The target was endoribonuclease YbeY from Bacillota, an enzyme involved in ribosomal RNA maturation. The site lay across several of its strands, an adjoining helix and the nearby loops, and offered a mix of aromatic, aliphatic and charged side chains.

Target sequence: MEITVINRQTKVDWDPGLEIKVIQALQRTGQIHGLPPETEVSLVLVDEEEIRSFNREYRGVDRPTDVLSFALNEGTSDEPGYEAPEEMEPVLGDIIISLETAEDQGRDYGHGLAREVAYLAVHGMLHLLGYDHQDEEARTEMRLMEERVLKDVGLDRL

Starting design, a helical minibinder of 63 residues: MTREERLAEAIRTAKVFYRLWFRLYRELRRLQAAGAGGLEDLERKVVRLYELFQEFVRAAEAI

Structure prediction before any mutation:
């Protein structure tokens, strides 16, 4: 997979070792799901104010959140049979994470920033792949997949 | 890193901002067509995302 990481914030330190682990988690998620190796996903790292703005503008919810994910065609009325076949590359979508919220959650849950950001990134990517948590079985499957990926990239469960 | 790697990254970054812009632009157009008021903040965000897209296009052209 091609992972594009865009850091737009300066309030939380973001180091290359942490970034490598998060990229590996997203790559592993794509491998498990049999995605083409040219599949693209973006990870946009923002502060709490910026994600609140995105949440307001895209979701109509004027409050901070930890992660937002946008599938390539989100907000489109998908009508089968009329989509133009002119896509240049297989873009899965965009994942937006508040590093401030991730830092607070990692602290509150008793694990570090690396694991929390990787968890949120994988969670966002699973939504792009069509996972949901509408019922207990779906929620359990999603959580098991998240923990599998995090384990596979060497991020401690705690 | 290499010139080719820097160029590819700039292009991918520009594409991210283009997609974020396009989603907001479509929302703005839907709300305008519905006769909604109070769109000034949304309009500013649409403009800002397009400016970021242009910034990364110019960065790619300079590589």
């Amino acid at each position: 997979m091609e992972i594009t990481v865009i850091n737009r914030q300066t309030k939380v330190d973001w180091d290359p070792g942490l970034e490598i682990k998060v990229i590996q988690a997203l790559q592993r998620t794509g491998q498990i799901h049999g995605l083409p190796p040219e599949t693209e996903v973006s990870l946009v790292l923002v502060d709490e104010e910026e994600i609140r703005s995105f949440n307001r503008e895209y979701r109509g919810v004027d409050r901070p959140t930890d992660v937002l994910s946008f599938a390539l065609n989100e907000g489109t009325s998908d009508e089968p049979g009329y989509e133009a076949p002119e896509e240049m590359e297989p873009v899965l979508g965009d994942i937006i994470i508040s590093l401030e919220t991730a830092e607070d959650q990692g602290r509150d849950y008793g694990h570090g920033l690396a694991r929390e950001v990787a968890y949120l990134a994988v969670h966002g990517m699973l939504h792009l792949l069509g996972y949901d948590h509408q019922d207990e079985e779906a929620r359990t499957e999603m959580r098991l997949m998240e923990e599998r990926v995090l384990k596979d990239v060497g991020l401690d469960r705690l | 890193m290499t010139r080719e790697e820097r160029l590819a990254e700039a292009i991918r970054t520009a594409k991210v901002f283009y997609r974020l812009w396009f989603r907001l632009y479509r929302e703005l157009r839907r709300l305008q067509a519905a006769g909604a008021g109070g769109l000034e903040d949304l309009e500013r965000k649409v403009v800002r995302l397009y400016e970021l897209f242009q910034e990364f296009v110019r960065a790619a052209e300079a590589i």

All structures and outcomes described here were computed, and none was measured in an experiment. Each round tested one substitution against the baseline, meaning the best design up to that point. At the start, the binder's first helix made most of the contacts, with some support from the second.

Round 1 tested R19->V, which ranked far worse than the starting design. Binder R19, on the first helix, had formed a salt bridge with target D94. Valine is short and uncharged, so loss of that pairing was a likely cause, although the variant could not be placed on the target with confidence.

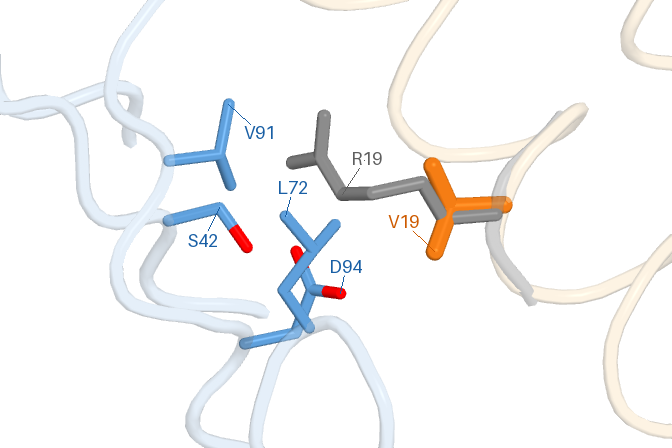
R19->V laid onto the earlier design's pose, with the old side chain in gray, the new one in orange and target S42, L72, V91 and D94 in blue. In every panel, a dashed line is a polar contact in that particular model; the description keeps to bonds found in a majority of the models.

In round 2, V16->Y made the design far less likely to bind, by the model. Binder V16, on the first helix, had rested against target strand residues I6 and S42. No reliable arrangement emerged for the tyrosine variant. A helix lying close to a sheet leaves little room, and the ring may have been too large.

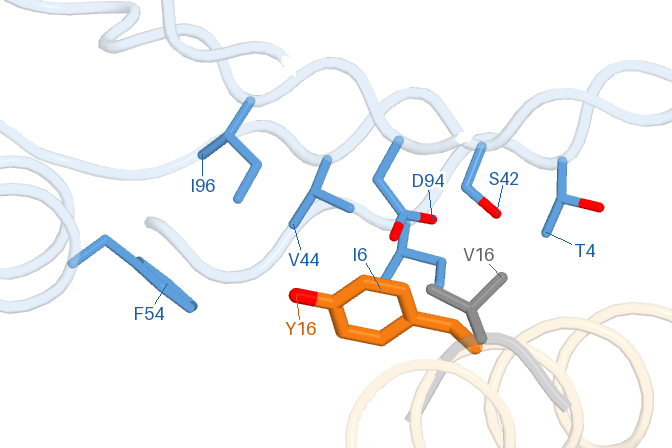
V16->Y, shown with target T4, I6, S42, V44, F54 and D94.

V16->K, in round 3, also ranked far worse, and its placement was uncertain. Lysine would have put a long, charged chain where valine had met target I6 and S42. Together with the tyrosine result, this suggested that binder position 16 suited a compact side chain. The starting design remained the baseline.

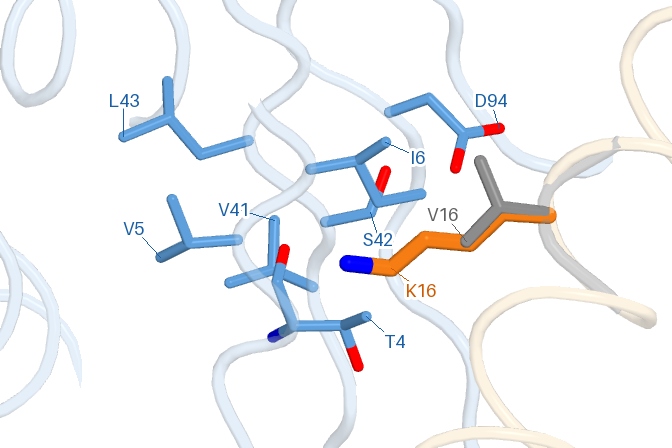
V16->K laid onto the earlier design's pose, near target T4, I6, S42 and D94.

Round 4 tested K45->R, which ranked better and became the baseline. On the binder's second helix, K45 had hydrogen-bonded to target S53. The arginine instead lay against target E57 and G60 and hydrogen-bonded to the backbone of target Y58. Backbone carbonyls near the end of a helix are often free to accept hydrogen bonds, which may have suited the broad guanidinium group.

The pose shifted as well. Binder V16 moved from target I6 and S42 to V44, binder F17 met target F54, and binder Y18 met target M88, while binder R12 lost its salt bridge to target E2. The gain could have come from these new nonpolar contacts as well as from the arginine's own.

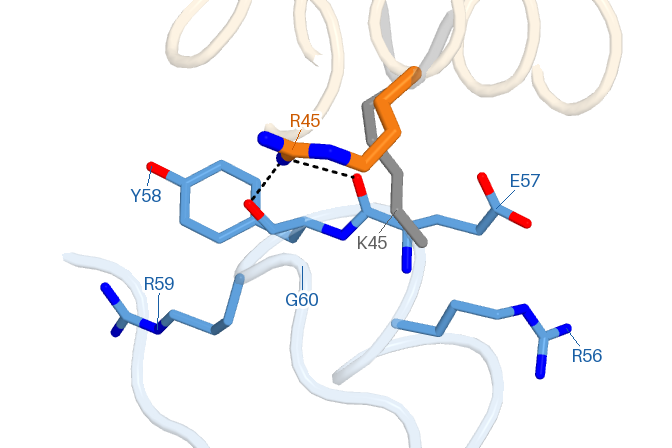
K45->R, with the old binder laid onto the new pose beside target R56, E57, Y58, R59 and G60.

In round 5, R19->Q ranked far worse than the new baseline. In the shifted pose, binder R19 had run along target L72, M88 and V91 while still pairing with target D94. The glutamine variant gave no dependable complex, which suggested that a shorter, neutral hydrogen-bond donor could not stand in for arginine.

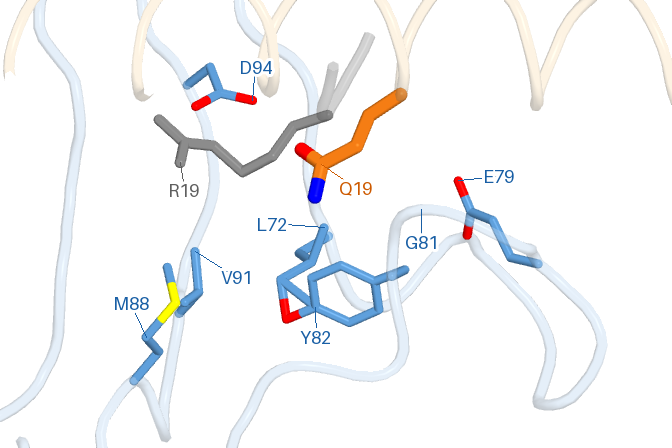
R19->Q among target L72, Y82, M88, V91 and D94.

With R19->E in round 6, the model rated binding far less likely. The substitution would have set a negative charge near target D94, where binder R19 had supplied a positive one. Repulsion was plausible, but the predicted structure was too uncertain to show it.

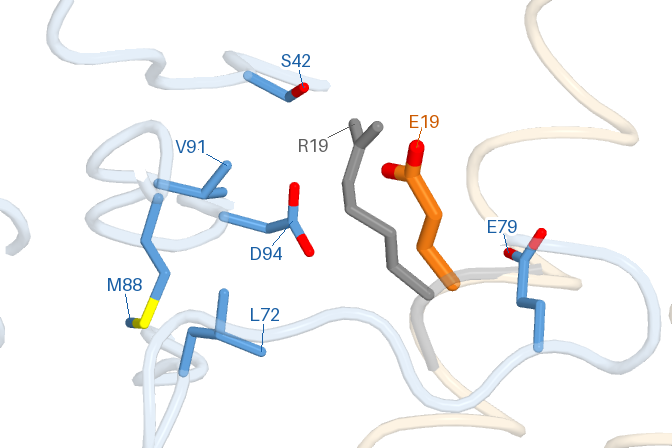
R19->E, shown with target S42, L72, E79, M88, V91 and D94.

Round 7 introduced L20->Y, and the variant ranked far worse. Binder L20, on the first helix, had nestled against the aromatic cluster of target F54, Y58 and F70. The model found no convincing fit for the variant. Tyrosine's longer, rigid side chain may have crowded the cluster, or its hydroxyl may have lacked a partner there.

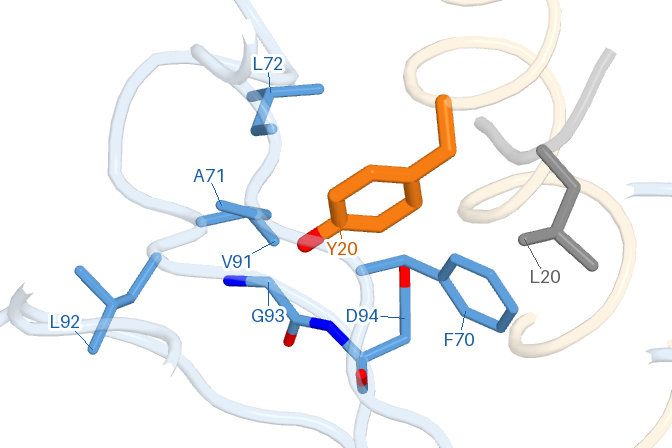
L20->Y laid onto the earlier design's pose, near target F70, A71, L72, V91 and D94.

E27->D, in round 8, left the ranking essentially unchanged and was not kept. Binder E27, on the first helix, had only grazed target E79, and the aspartate made similarly faint contact with target Y58. The position appeared too peripheral for the length of its acidic side chain to matter.

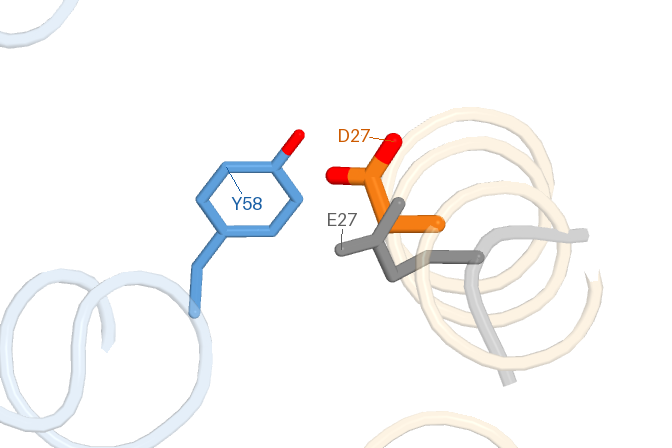
E27->D beside target Y58.

In round 9, E9->H ranked worse. Binder E9, early in the first helix, had brushed target I6 and N7. Histidine sat more fully against target I6, and binder T13 gained contact with the same residue. These added contacts did not explain the decline.

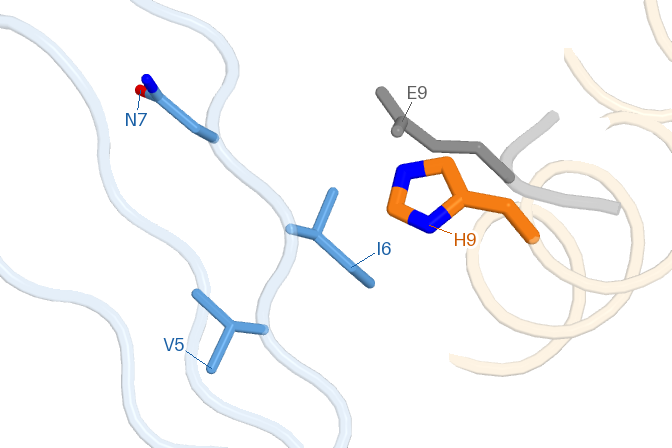
E9->H next to target V5, I6 and N7.

Round 10 tested R45->F, which was far less likely to bind, by the model. Binder R45 had contacted target E57 and G60 and donated a hydrogen bond to the backbone of target Y58. The variant had no trustworthy placement. Both lysine and arginine had made a hydrogen bond from this position, so phenylalanine's inability to make one was a reasonable explanation.

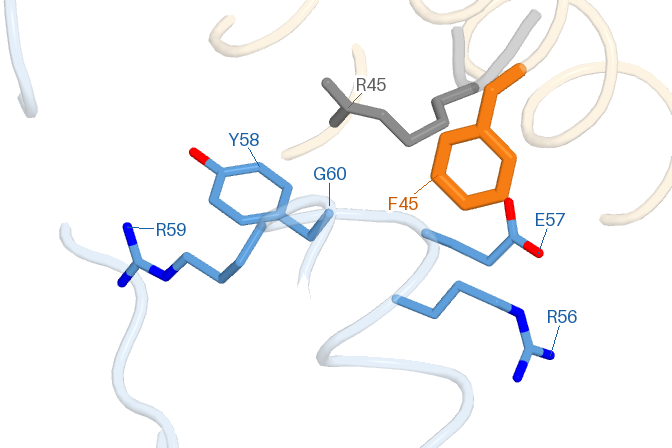
R45->F laid onto the earlier design's pose, beside target R56, E57, Y58, R59 and G60.

R23->Q ranked far worse in round 11. Binder R23, on the first helix, had lain against target Y58, F70, A71 and L72, with a hydrogen bond to the F70 backbone and a salt bridge to D94. Glutamine made only a hydrogen bond to the backbone of target A71. Binder L24 also lost target Y58, although binder V16 gained contact with target D94. Giving up both the packing and the charge pairing probably accounted for the size of the drop.

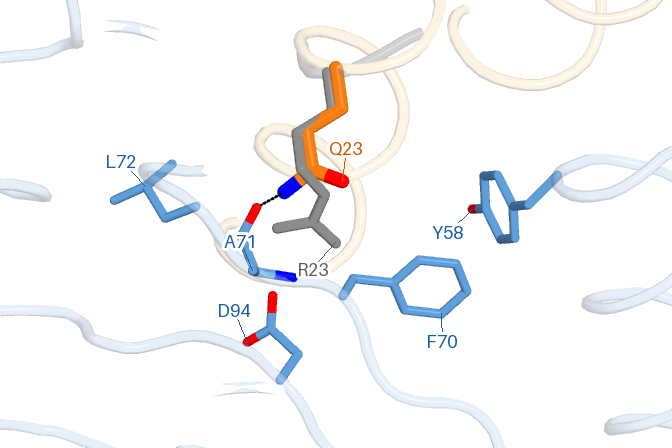
R23->Q, shown with target Y58, F70, A71, L72 and D94.

In round 12, R19->K ranked far worse than the baseline. Lysine kept the positive charge that binder R19 had offered target D94, yet the model could not settle on a complex. Charge alone was apparently insufficient. Arginine reaches farther, and its flat guanidinium can engage both oxygens of a carboxylate while lying against nonpolar neighbours.

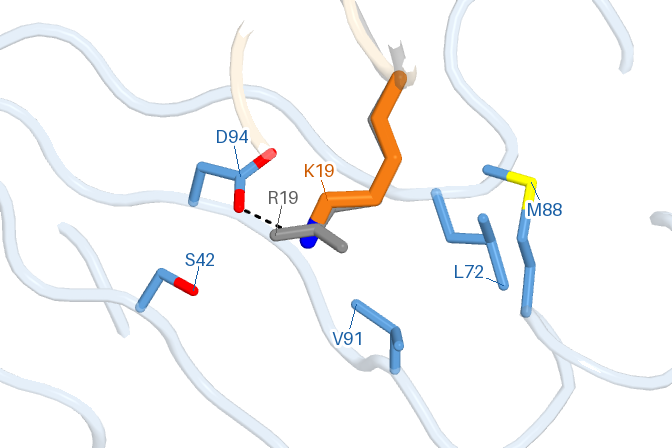
R19->K among target S42, L72, M88, V91 and D94.

Round 13 tried R19->L, and predicted binding again became far less likely. Leucine could in principle have suited target L72, M88 and V91, but it could not pair with D94, and no reliable pose resulted. Taken with valine, glutamine, glutamate and lysine, this implied that binder position 19 depended on arginine's charge, reach and shape together.

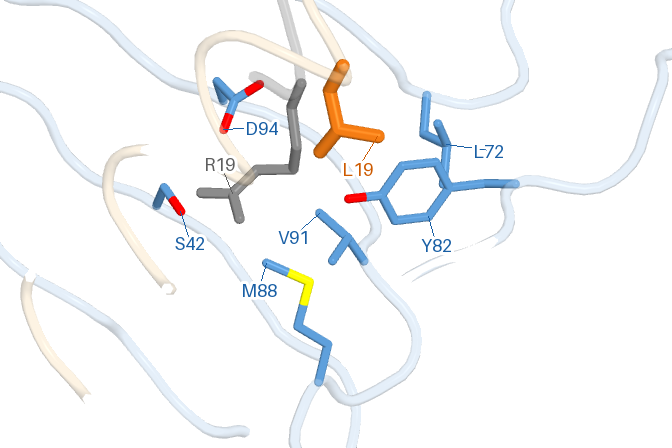
R19->L, shown with target S42, L72, Y82, M88, V91 and D94.

R23->Y, in round 14, ranked worse. Tyrosine preserved the contacts with target Y58, F70, A71 and L72 but lost the backbone hydrogen bond and the salt bridge to target D94. Elsewhere, binder R19 gained a hydrogen bond to target S42. The drop was smaller than with glutamine, suggesting that packing supplied part of the value of binder R23 and polar interactions supplied the rest.

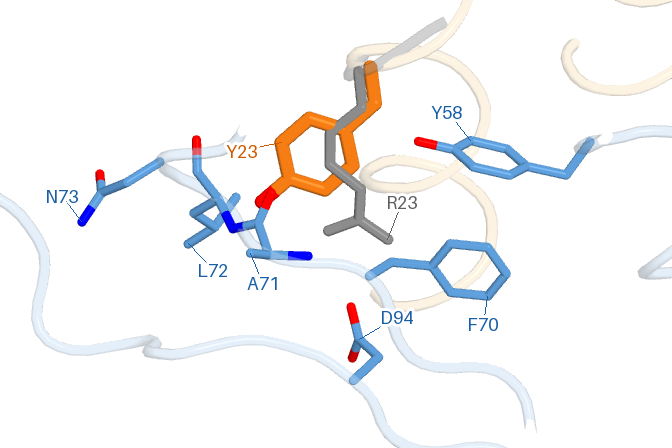
R23->Y against target Y58, F70, A71, L72, N73 and D94.

In round 15, R26->D made binding less likely, by the model. Binder R26, on the first helix, had hydrogen-bonded to the backbone of target L72 and leaned on target E79. Aspartate instead touched target T76 and S77 and hydrogen-bonded to the S77 backbone. Binder R19 gained a hydrogen bond to target S42 but lost contact with target L72. This target loop is rich in acidic residues, so a negative side chain was probably a poorer match. The baseline still carried K45->R alone.

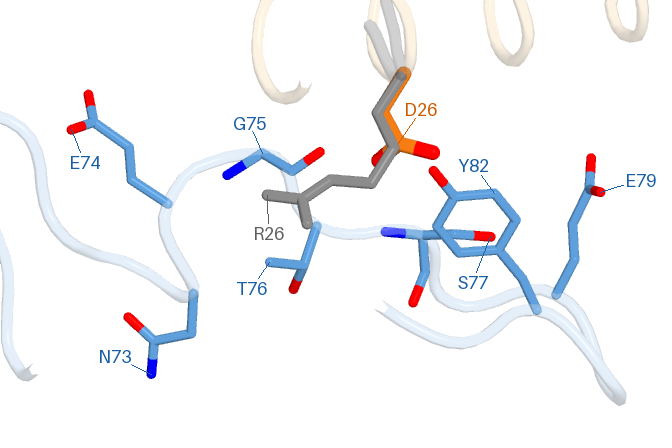
R26->D beside target E74, G75, T76, S77, E79 and Y82.

Round 16 tested F56->Q, which ranked far better and was carried forward. Binder F56, on the second helix, had rested against target R8. Glutamine formed a hydrogen bond with that arginine, and binder F17 gained contact with it too. An amide oxygen is a good acceptor for a guanidinium group, so the gain may have reflected a more specific polar partner for target R8, with binder F17 supplying the aromatic contact.

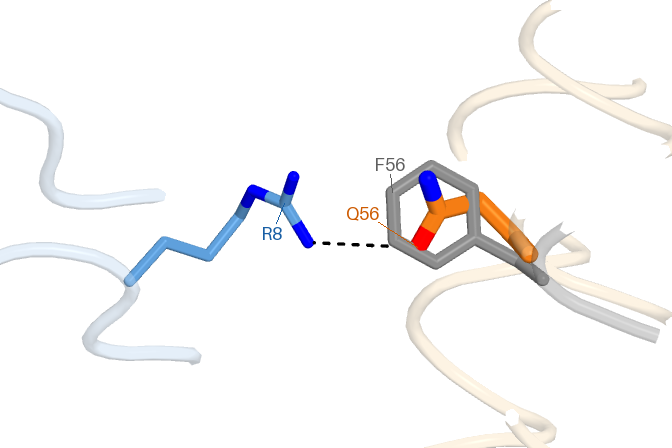
F56->Q next to target R8.

In round 17, L49->G ranked better than the K45->R + F56->Q baseline and was kept. Binder L49, on the second helix, had pressed against target E57 and Y58, whereas glycine only skimmed Y58. Binder L52 gained contact with target Y58. Meanwhile, binder R23 lost its packing against target Y58 and A71 and came near the like charge of target R59, and binder T13 lost target R8. Removing the side chain may have let the second helix settle differently, but glycine usually destabilizes helices, and the contacts did not clearly explain the improvement.

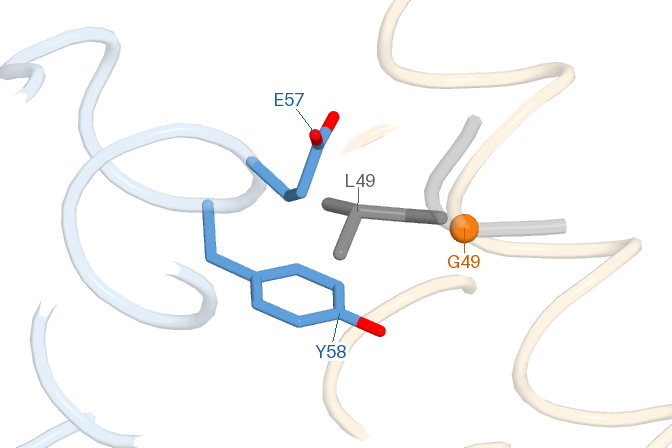
L49->G beside target E57 and Y58.

The best design overall was K45->R + L49->G + F56->Q. It ranked far better than the start, and its interface was predicted with confidence.

Final sequence: MTREERLAEAIRTAKVFYRLWFRLYRELRRLQAAGAGGLEDLERRVVRGYELFQEQVRAAEAI

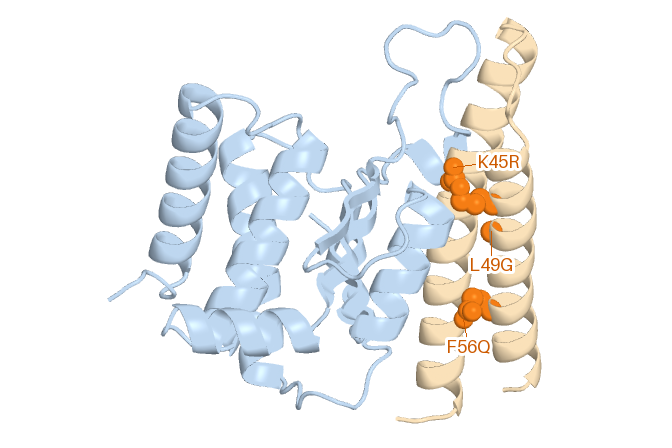
The whole final complex, with the target in pale blue, the binder in pale orange and the side chains that differ from the start as orange spheres.

Against this target, the predictions favored a first helix with closely fitting nonpolar residues and arginines directed at acidic partners. Binder R19, paired with target D94 and flanked by target L72, M88 and V91, tolerated none of the replacements tried, even lysine. Arginine was also preferred at binder positions 23 and 26. In the final complex both hydrogen-bonded to the target backbone, and binder R23 had its salt bridge with target E74 in place of D94. Valine suited binder position 16, over target V44, and leucine suited position 20, against target F54, Y58 and F70. Binder F17, Y18, F22 and L24 extended the nonpolar surface but were never varied.

On the second helix, the predictions favored arginine at binder position 45 to reach the target backbone around E57 and Y58, and glutamine at position 56 to hydrogen-bond with target R8. Glycine was preferred to leucine at binder position 49 in the one background tested. The changes to avoid, by the model, were replacing the arginines at binder positions 19 or 23, adding bulk at 16 or 20, and placing an acid at 26, phenylalanine at 45 or histidine at 9.